# Substitutions in a nanobody against a Prevotellaceae tetratricopeptide repeat protein

Target sequence: MDLNDMNPVLLVAALTQQIAGQEKRAESCSEDAENKAALSKNLLRRGNLLMQMGDKEGAGKDMQRYLQLNPEKIEELTGEFKAEGREHCR

Starting nanobody (VHH): EVQLVESGGGLVQPGGSLRLSCAASGRTSSIGLMAWYRQAPGKGRELVAGITWGGSTNYADSVKGRFTISRDNAKNTLYLQMNSLRPEDTAVYYCVALHIGGSPDDPFFLDLVPYWGQGTLVTVSS

The predicted pose of the binder on its target:
């Protein structure tokens, strides 16, 4: 699906549906790296669209969720420590 | 570009309180989330608390019930009220403001772009 050509309201709705499914998967398997990457991408994309539409609160909530999923992301940009002890599902 | 200046750190006894401040300036209108991170000696940075533009908050489990994040919209200032301090709270505390940015190589690849303060040291010791 090419999301870059859709109406922003429809695009947010489509991302919200995808995010809901990805969140359900994350609840059962928080270390599914492919699901985590896809969810993280969609949170940033929805957050950016919400910011453009003036919904700063919604955008901020997506940013909060992104950081919960990727606590080491900030560390990777500025820190010297390596994340360890990742758990695998199944 | 965003500039952040933290203050309020210091030495305090266990059970004491401190209030950290972070004054933000520059292009703050595009920031959707502000947060406090901390880094204890020899450890990585960890999220302490975050707050959205509308006031929605989140906290690390280790500080829930003891720390309160807040904003003063008129002063463009972020606060962290730290109560019932423990020795394990000893760290450099960083203010961060977060914006979503894209990759130059892929305009649809979006990532969080942090602006960091210089940090303020909190030491909790007898």
């Amino acid at each position: 699906m090419d999301l870059n050509d859709m109406n922003p309201v429809l695009l947010v709705a489509a991302l919200t549906q995808q995010i809901a499914g990805q969140e359900k998967r994350a609840e059962s398997c928080s270390e599914d790296a492919e699901n985590k990457a896809a969810l993280s991408k969609n949170l940033l994309r929805r957050g950016n669209l919400l910011m453009q539409m003036g919904d700063k609160e919604g955008a901020g909530k997506d940013m909060q969720r992104y950081l919960q999923l990727n606590p080491e992301k900030i560390e990777e940009l500025t820190g010297e420590f390596k994340a360890e002890g990742r758990e695998h599902c199944r | 570009e965003v500039q952040l200046v933290e203050s309020g750190g210091g030495l305090v006894q266990p059970g004491g309180s401190l209030r950290l401040s972070c004054a933000a300036s520059g292009r703050t209108s595009s920031i959707g989330l502000m947060a406090w991170y901390r880094q204890a000696p020899g450890k990585g940075r960890e999220l302490v608390a975050g707050i959205t533009w509308g006031g929605s908050t989140n906290y690390a489990d280790s500080v829930k019930g003891r720390f309160t994040i807040s904003r003063d919209n008129a002063k463009n200032t972020l606060y962290l009220q730290m109560n019932s301090l423990r020795p394990e709270d000893t760290a450099v505390y960083y203010c961060v403001a977060l914006h979503i940015g894209g990759s130059p190589d892929d305009p649809f690849f979006l990532d969080l772009v942090p602006y960091w303060g210089q940090g303020t040291l909190v030491t909790v010791s007898s």

The target is a tetratricopeptide repeat protein from Prevotellaceae, possibly just one domain of it. The site is helical and runs from target Leu44 to Thr78. It mixes hydrophobic side chains, such as Leu44, Met63, Leu67, Ile74 and Leu77, with polar and charged ones, such as Asn48, Lys56, Glu57, Gln64 and Lys73.

All the structures and changes in binding here come from computation, and none has been measured. Each mutant is made from the best design so far and compared with it. Residues are numbered sequentially along each chain, without an antibody numbering scheme.

## The CDR2 and CDR3 loops

The first mutant changes binder glycine 54, in CDR2, to lysine. The starting design cannot be placed reliably on the target, so none of its residues has assignable contacts. The model suggests that the substitution leaves affinity about where it was. The mutant's placement is also uncertain, and adding a long, positive side chain here brings no evident benefit. Gly54 stays.

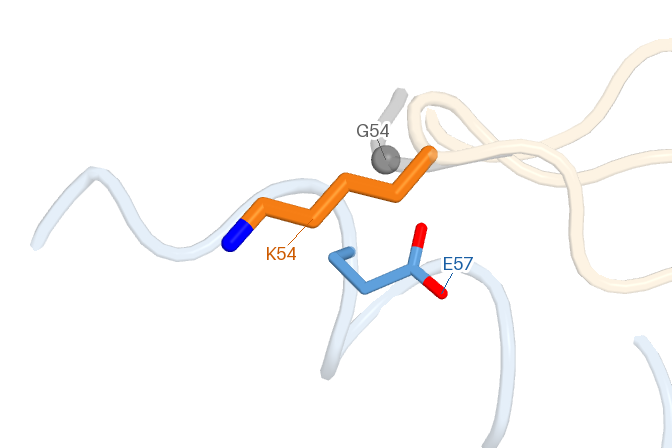
Binder glycine 54 to lysine beside target Glu57, with the old residue in gray, the new side chain in orange and the target's residues in blue. Each close-up shows one of several predicted models, with close polar atoms joined by dashes; the text goes by what most predictions agree on, which may be fewer bonds.

Also in CDR2, binder isoleucine 51 is changed to tyrosine. Probably, this leaves the nanobody binding the target less tightly. There is still no dependable complex to inspect. This position often faces into the body of a nanobody, so one guess is that a large aromatic ring disturbs the support beneath the loop.

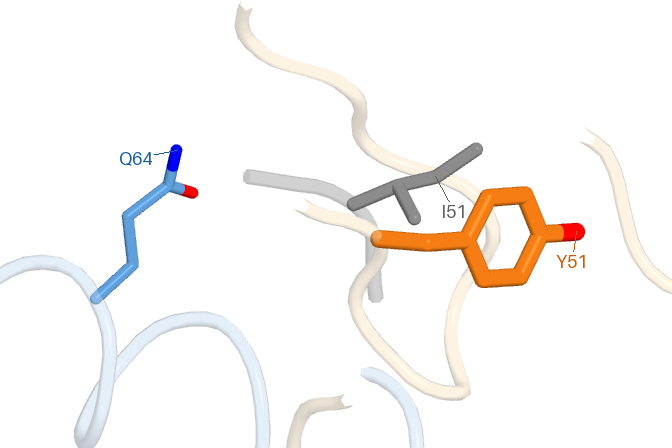
Binder isoleucine 51 to tyrosine, shown with target Gln64.

In CDR3, the next mutant takes binder proline 114 to leucine. With this substitution, affinity for the target will probably decrease. No trustworthy contacts are available to explain why. Leucine both frees the backbone from the proline ring and adds bulk, and the bulk may be more than the position can hold.

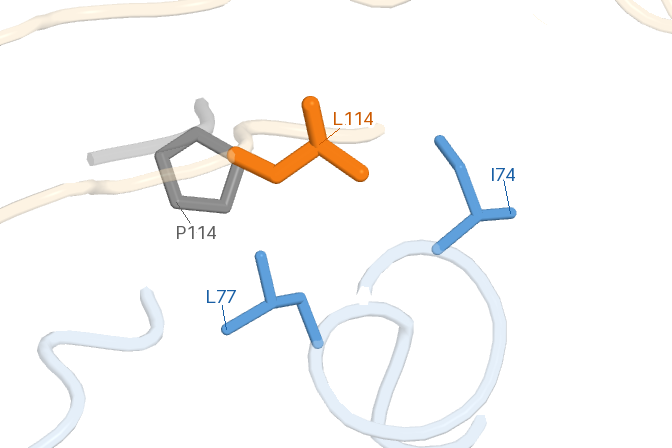
Binder proline 114 to leucine, shown with target Ile74 and Leu77.

Changing binder aspartate 111 to asparagine removes a negative charge from CDR3 while keeping nearly the same shape. If tested, this mutant should come out roughly level with the starting design. Its position on the target remains unresolved, so the tie says little about what the charge might do in a well-seated binder. Asp111 is kept.

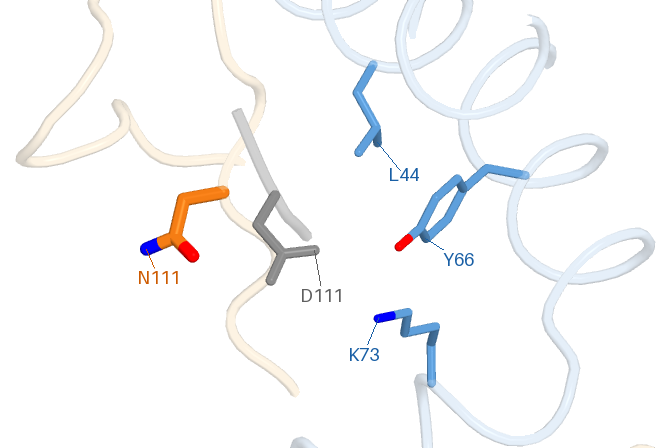
Binder aspartate 111 to asparagine, shown with target Leu44, Tyr66 and Lys73.

Back in CDR2, the binder is altered by changing isoleucine 51 to asparagine. Its predicted grip on the target loosens. Again there are no reliable contacts to read. Asparagine is close to isoleucine in size but polar, so together with the tyrosine result, this suggests that the position needs both modest size and hydrophobic character.

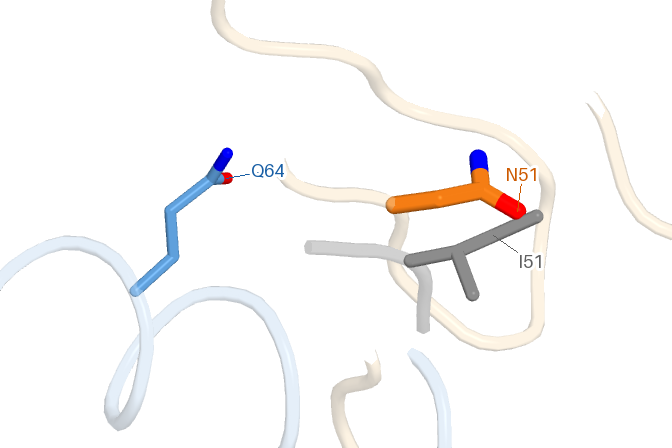
Binder isoleucine 51 to asparagine, shown with target Gln64.

Still on the starting design, binder phenylalanine 108 in CDR3 is changed to aspartate. The model suggests that this leaves affinity far higher than before. The nanobody now takes up a well-defined position, in which Asp108 only grazes target Lys41.

So light a contact hardly explains so large a change. A negative charge may suit a stretch of target that carries Lys41 and Arg45, or losing the aromatic ring may let CDR3 adopt a more suitable shape. This mutant becomes the best design so far, and Asp108 is carried forward.

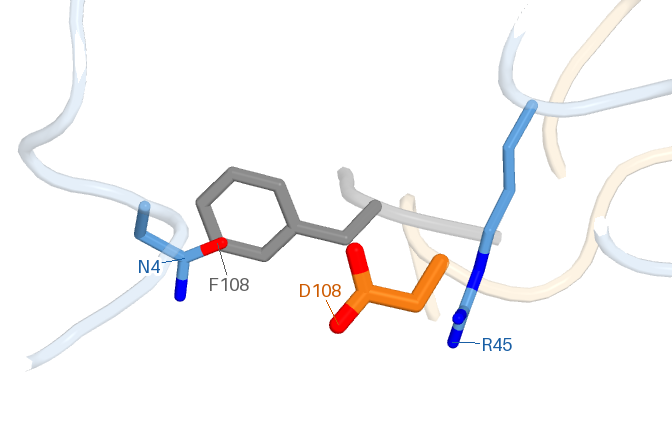
Binder phenylalanine 108 to aspartate, shown with target Asn4 and Arg45.

## The surface around target Met63

Binder glycine 32, in CDR1, lies in light contact with target Met51, Lys56, Gly60 and Met63, and the next mutant changes it to arginine. Probably, this leaves the nanobody binding far less tightly. The complex no longer has a reliable arrangement. The likely reason is lack of room: glycine lets the loop approach the target helices closely, and an arginine side chain would force them apart.

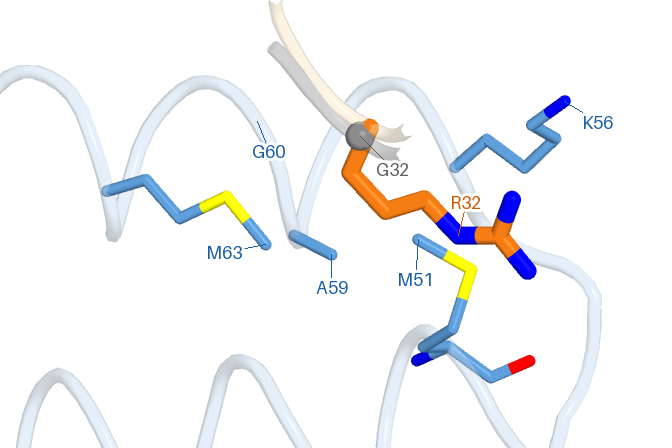
Binder glycine 32 to arginine, laid onto the earlier design's pose, with target Met51, Lys56, Ala59, Gly60 and Met63.

In CDR3, binder histidine 99, which just brushes target Met63, is changed to arginine. With this substitution, affinity will probably increase. Arg99 makes the same marginal contact with Met63, so the contacts do not account for the gain. A longer, flexible, positively charged side chain may support the loop better. Arg99 joins Asp108 in the best design so far.

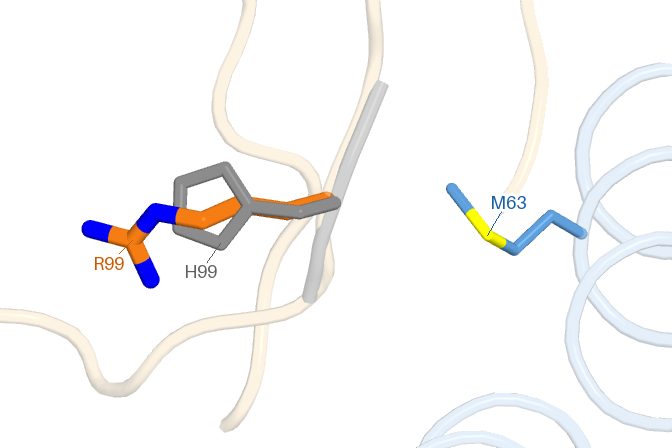
Binder histidine 99 to arginine, shown with target Met63.

Its neighbor, binder isoleucine 100, rests against target Leu44, Gly47, Asn48 and Met63, and is changed to glutamine. If tested, this mutant should come out far behind the best design so far.

Gln100 still meets target Gly47, Asn48 and Met63, but loses Leu44. Farther away, the salt bridge from binder Asp111 to target Lys73 disappears, and the binder's framework Arg45 trades its packing against target Thr78 for a backbone hydrogen bond to target Glu75. A polar amide is probably a poor match for this largely nonpolar patch, and the distant changes suggest that the nanobody shifts as a result.

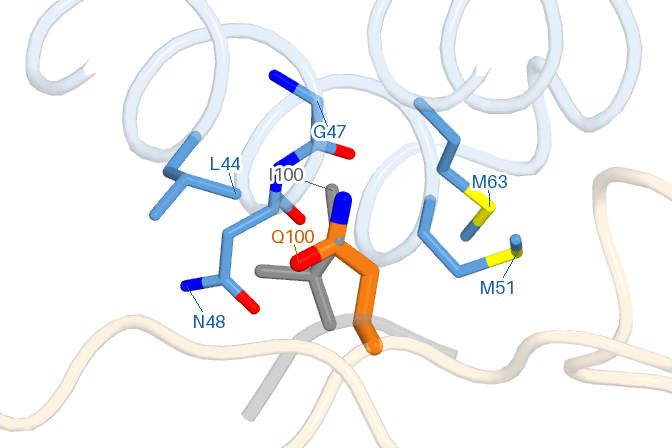
Binder isoleucine 100 to glutamine, shown with target Leu44, Gly47, Asn48, Met51 and Met63.

## CDR2 and the target helix from Glu57 to Gln64

Binder isoleucine 51 to tyrosine is now tried in the design carrying Asp108 and Arg99, where the isoleucine makes only glancing contact with target Gln64. Probably, the substitution leaves the nanobody binding much less tightly. The mutant cannot be placed with any certainty. Since Ile51 offers the target so little directly, its likely job is to hold CDR2 in shape, which would fit both earlier results at this position.

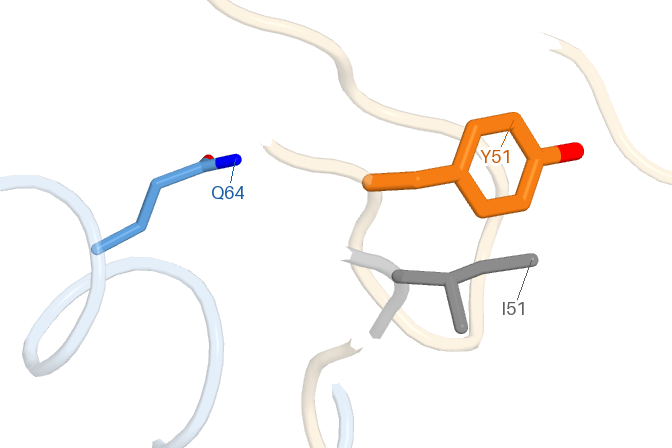
Binder isoleucine 51 to tyrosine, drawn alongside target Gln64.

The next mutant changes binder serine 56 to phenylalanine. The serine forms a hydrogen bond to target Glu57 and a backbone hydrogen bond to target Gln64. With phenylalanine there, affinity will probably fall sharply. No dependable binding mode remains. The substitution removes a hydroxyl and adds a large ring that could crowd the helix, and this mutant alone cannot separate the two effects.

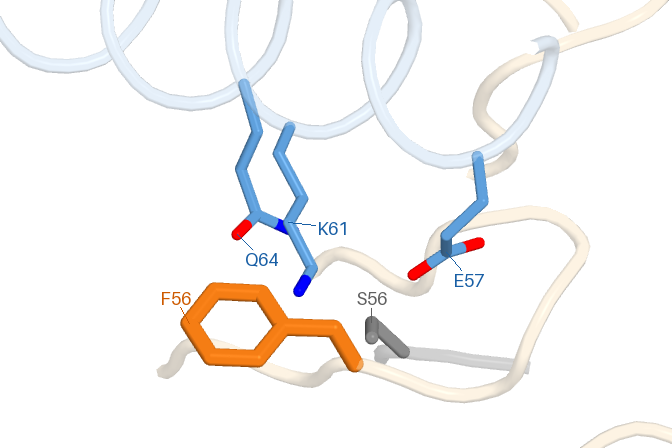
Binder serine 56 to phenylalanine, shown with target Glu57, Lys61 and Gln64.

Binder threonine 52 hydrogen-bonds to target Glu57 and sits against target Gly60, Lys61 and Gln64. The nanobody is altered by changing it to asparagine, and its modelled grip loosens greatly. It also loses its defined position on the target. Asparagine can form hydrogen bonds too, so polarity seems insufficient. Threonine's compact, branched shape probably presents a hydroxyl while fitting closely against the helix.

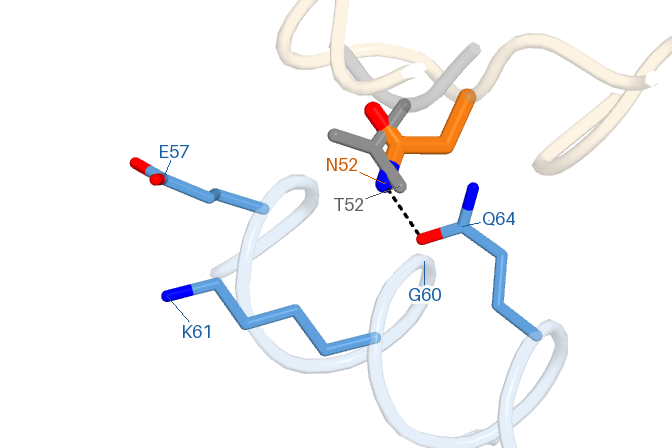
Binder threonine 52 to asparagine, shown with target Glu57, Gly60, Lys61 and Gln64.

## CDR3 beside target Leu77 and Met63

Binder proline 114, which leans on target Leu77 in the best design so far, is changed to alanine. The model suggests that this leaves affinity higher than before. Ala114 packs against the same leucine, so no new partner explains the gain. Given that leucine at this position fared worse in the starting design, the likely preference is for a small side chain, perhaps helped by a less constrained backbone. Ala114 is carried forward.

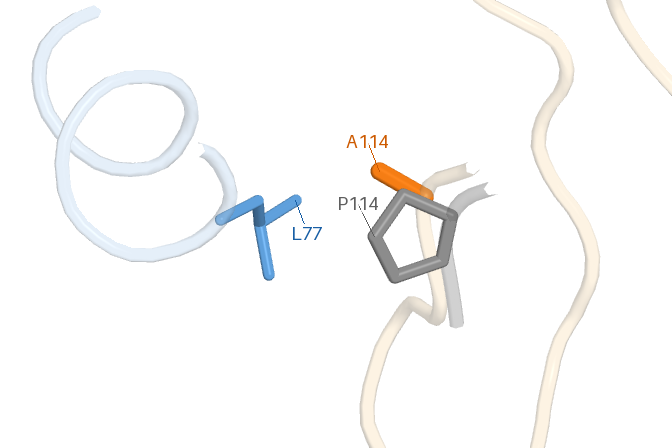
Binder proline 114 to alanine, shown with target Leu77.

Next, binder arginine 99, in slight contact with target Met63, is changed to lysine. If tested, this mutant should come out about even with the best design so far. Lys99 touches Met63 just as lightly. The advantage over histidine therefore probably comes from something arginine and lysine share, such as length or positive charge. Arg99 stays.

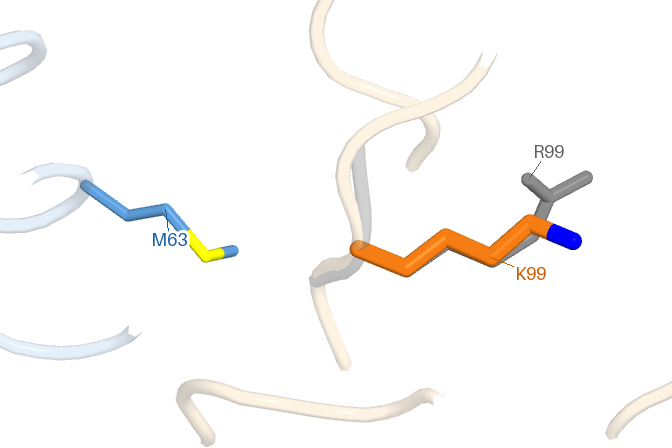
Binder arginine 99 to lysine, shown with target Met63.

## Serines in CDR2 and CDR1

The binder is altered by changing serine 56, with its hydrogen bonds to target Glu57 and Gln64, to alanine. Its predicted grip stays about as it was. Ala56 loses the bond to Glu57 but keeps the backbone bond to Gln64. The hydroxyl thus looks dispensable, which points to bulk as the trouble with phenylalanine. With nothing gained, Ser56 is retained.

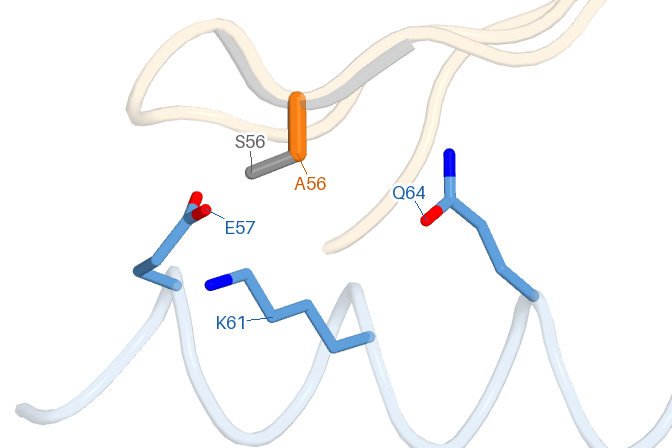
Binder serine 56 to alanine, shown with target Glu57, Lys61 and Gln64.

In CDR1, binder serine 30 skims target Met51 and is changed to glutamate. Probably, this leaves the nanobody binding about as tightly as before. Glu30 has the same faint contact with Met51. The side chain likely points toward solvent, where extra length and charge matter little, and the substitution is not kept.

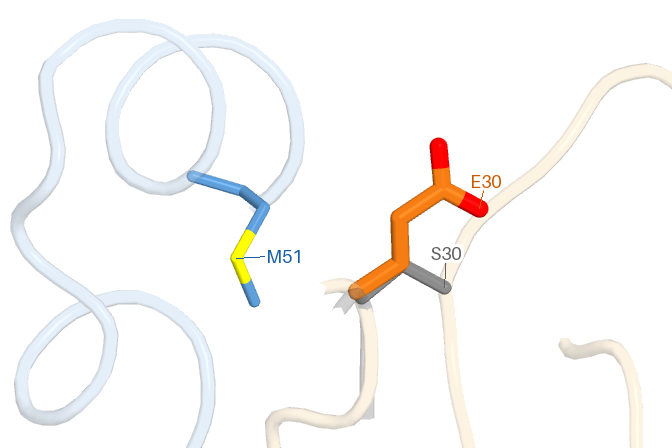
Binder serine 30 to glutamate, shown with target Met51.

## The whole interface

The best design overall combines phenylalanine 108 to aspartate, histidine 99 to arginine and proline 114 to alanine, all in CDR3. It is predicted to bind far better than the starting design, and its interface is modelled with confidence.

Final sequence: EVQLVESGGGLVQPGGSLRLSCAASGRTSSIGLMAWYRQAPGKGRELVAGITWGGSTNYADSVKGRFTISRDNAKNTLYLQMNSLRPEDTAVYYCVALRIGGSPDDPDFLDLVAYWGQGTLVTVSS

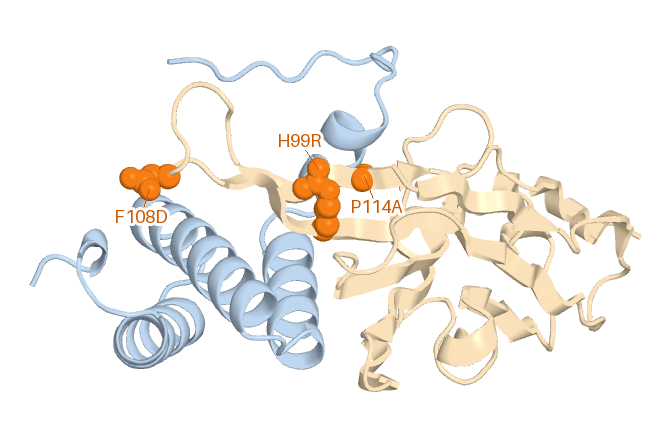
The whole final complex, with the target in pale blue, the binder in pale orange and the side chains that differ from the start as orange spheres.

The predictions favor a binder that covers the target's nonpolar surface with hydrophobic side chains. Binder Ile100, Leu110 and Leu112 gather around target Leu44, with Leu112 also reaching Met63, Tyr66, Leu67 and Leu77. The binder's framework residues Tyr37, Arg45 and Trp116 cover target Ile74 and Thr78 between them, and binder Asp111 pairs with target Lys73. Of these positions, only 100 was varied in a well-defined complex, so the case for the others rests on modelled contacts.

Along target Lys56 to Gln64, the predictions favor a close fit made with small residues: glycine at binder position 32, threonine at 52, and serine or alanine at 56, with Ile51 probably supporting CDR2. That loop supplies hydrogen bonds to target Glu57 and Gln64. In CDR3, they favor aspartate at 108, arginine or lysine at 99, and alanine at 114, even though these residues make limited contact with the target.

The substitutions they argue against are bulky side chains at binder positions 32, 56 and 114, an aromatic or polar replacement for Ile51, and an amide in place of Thr52 or Ile100.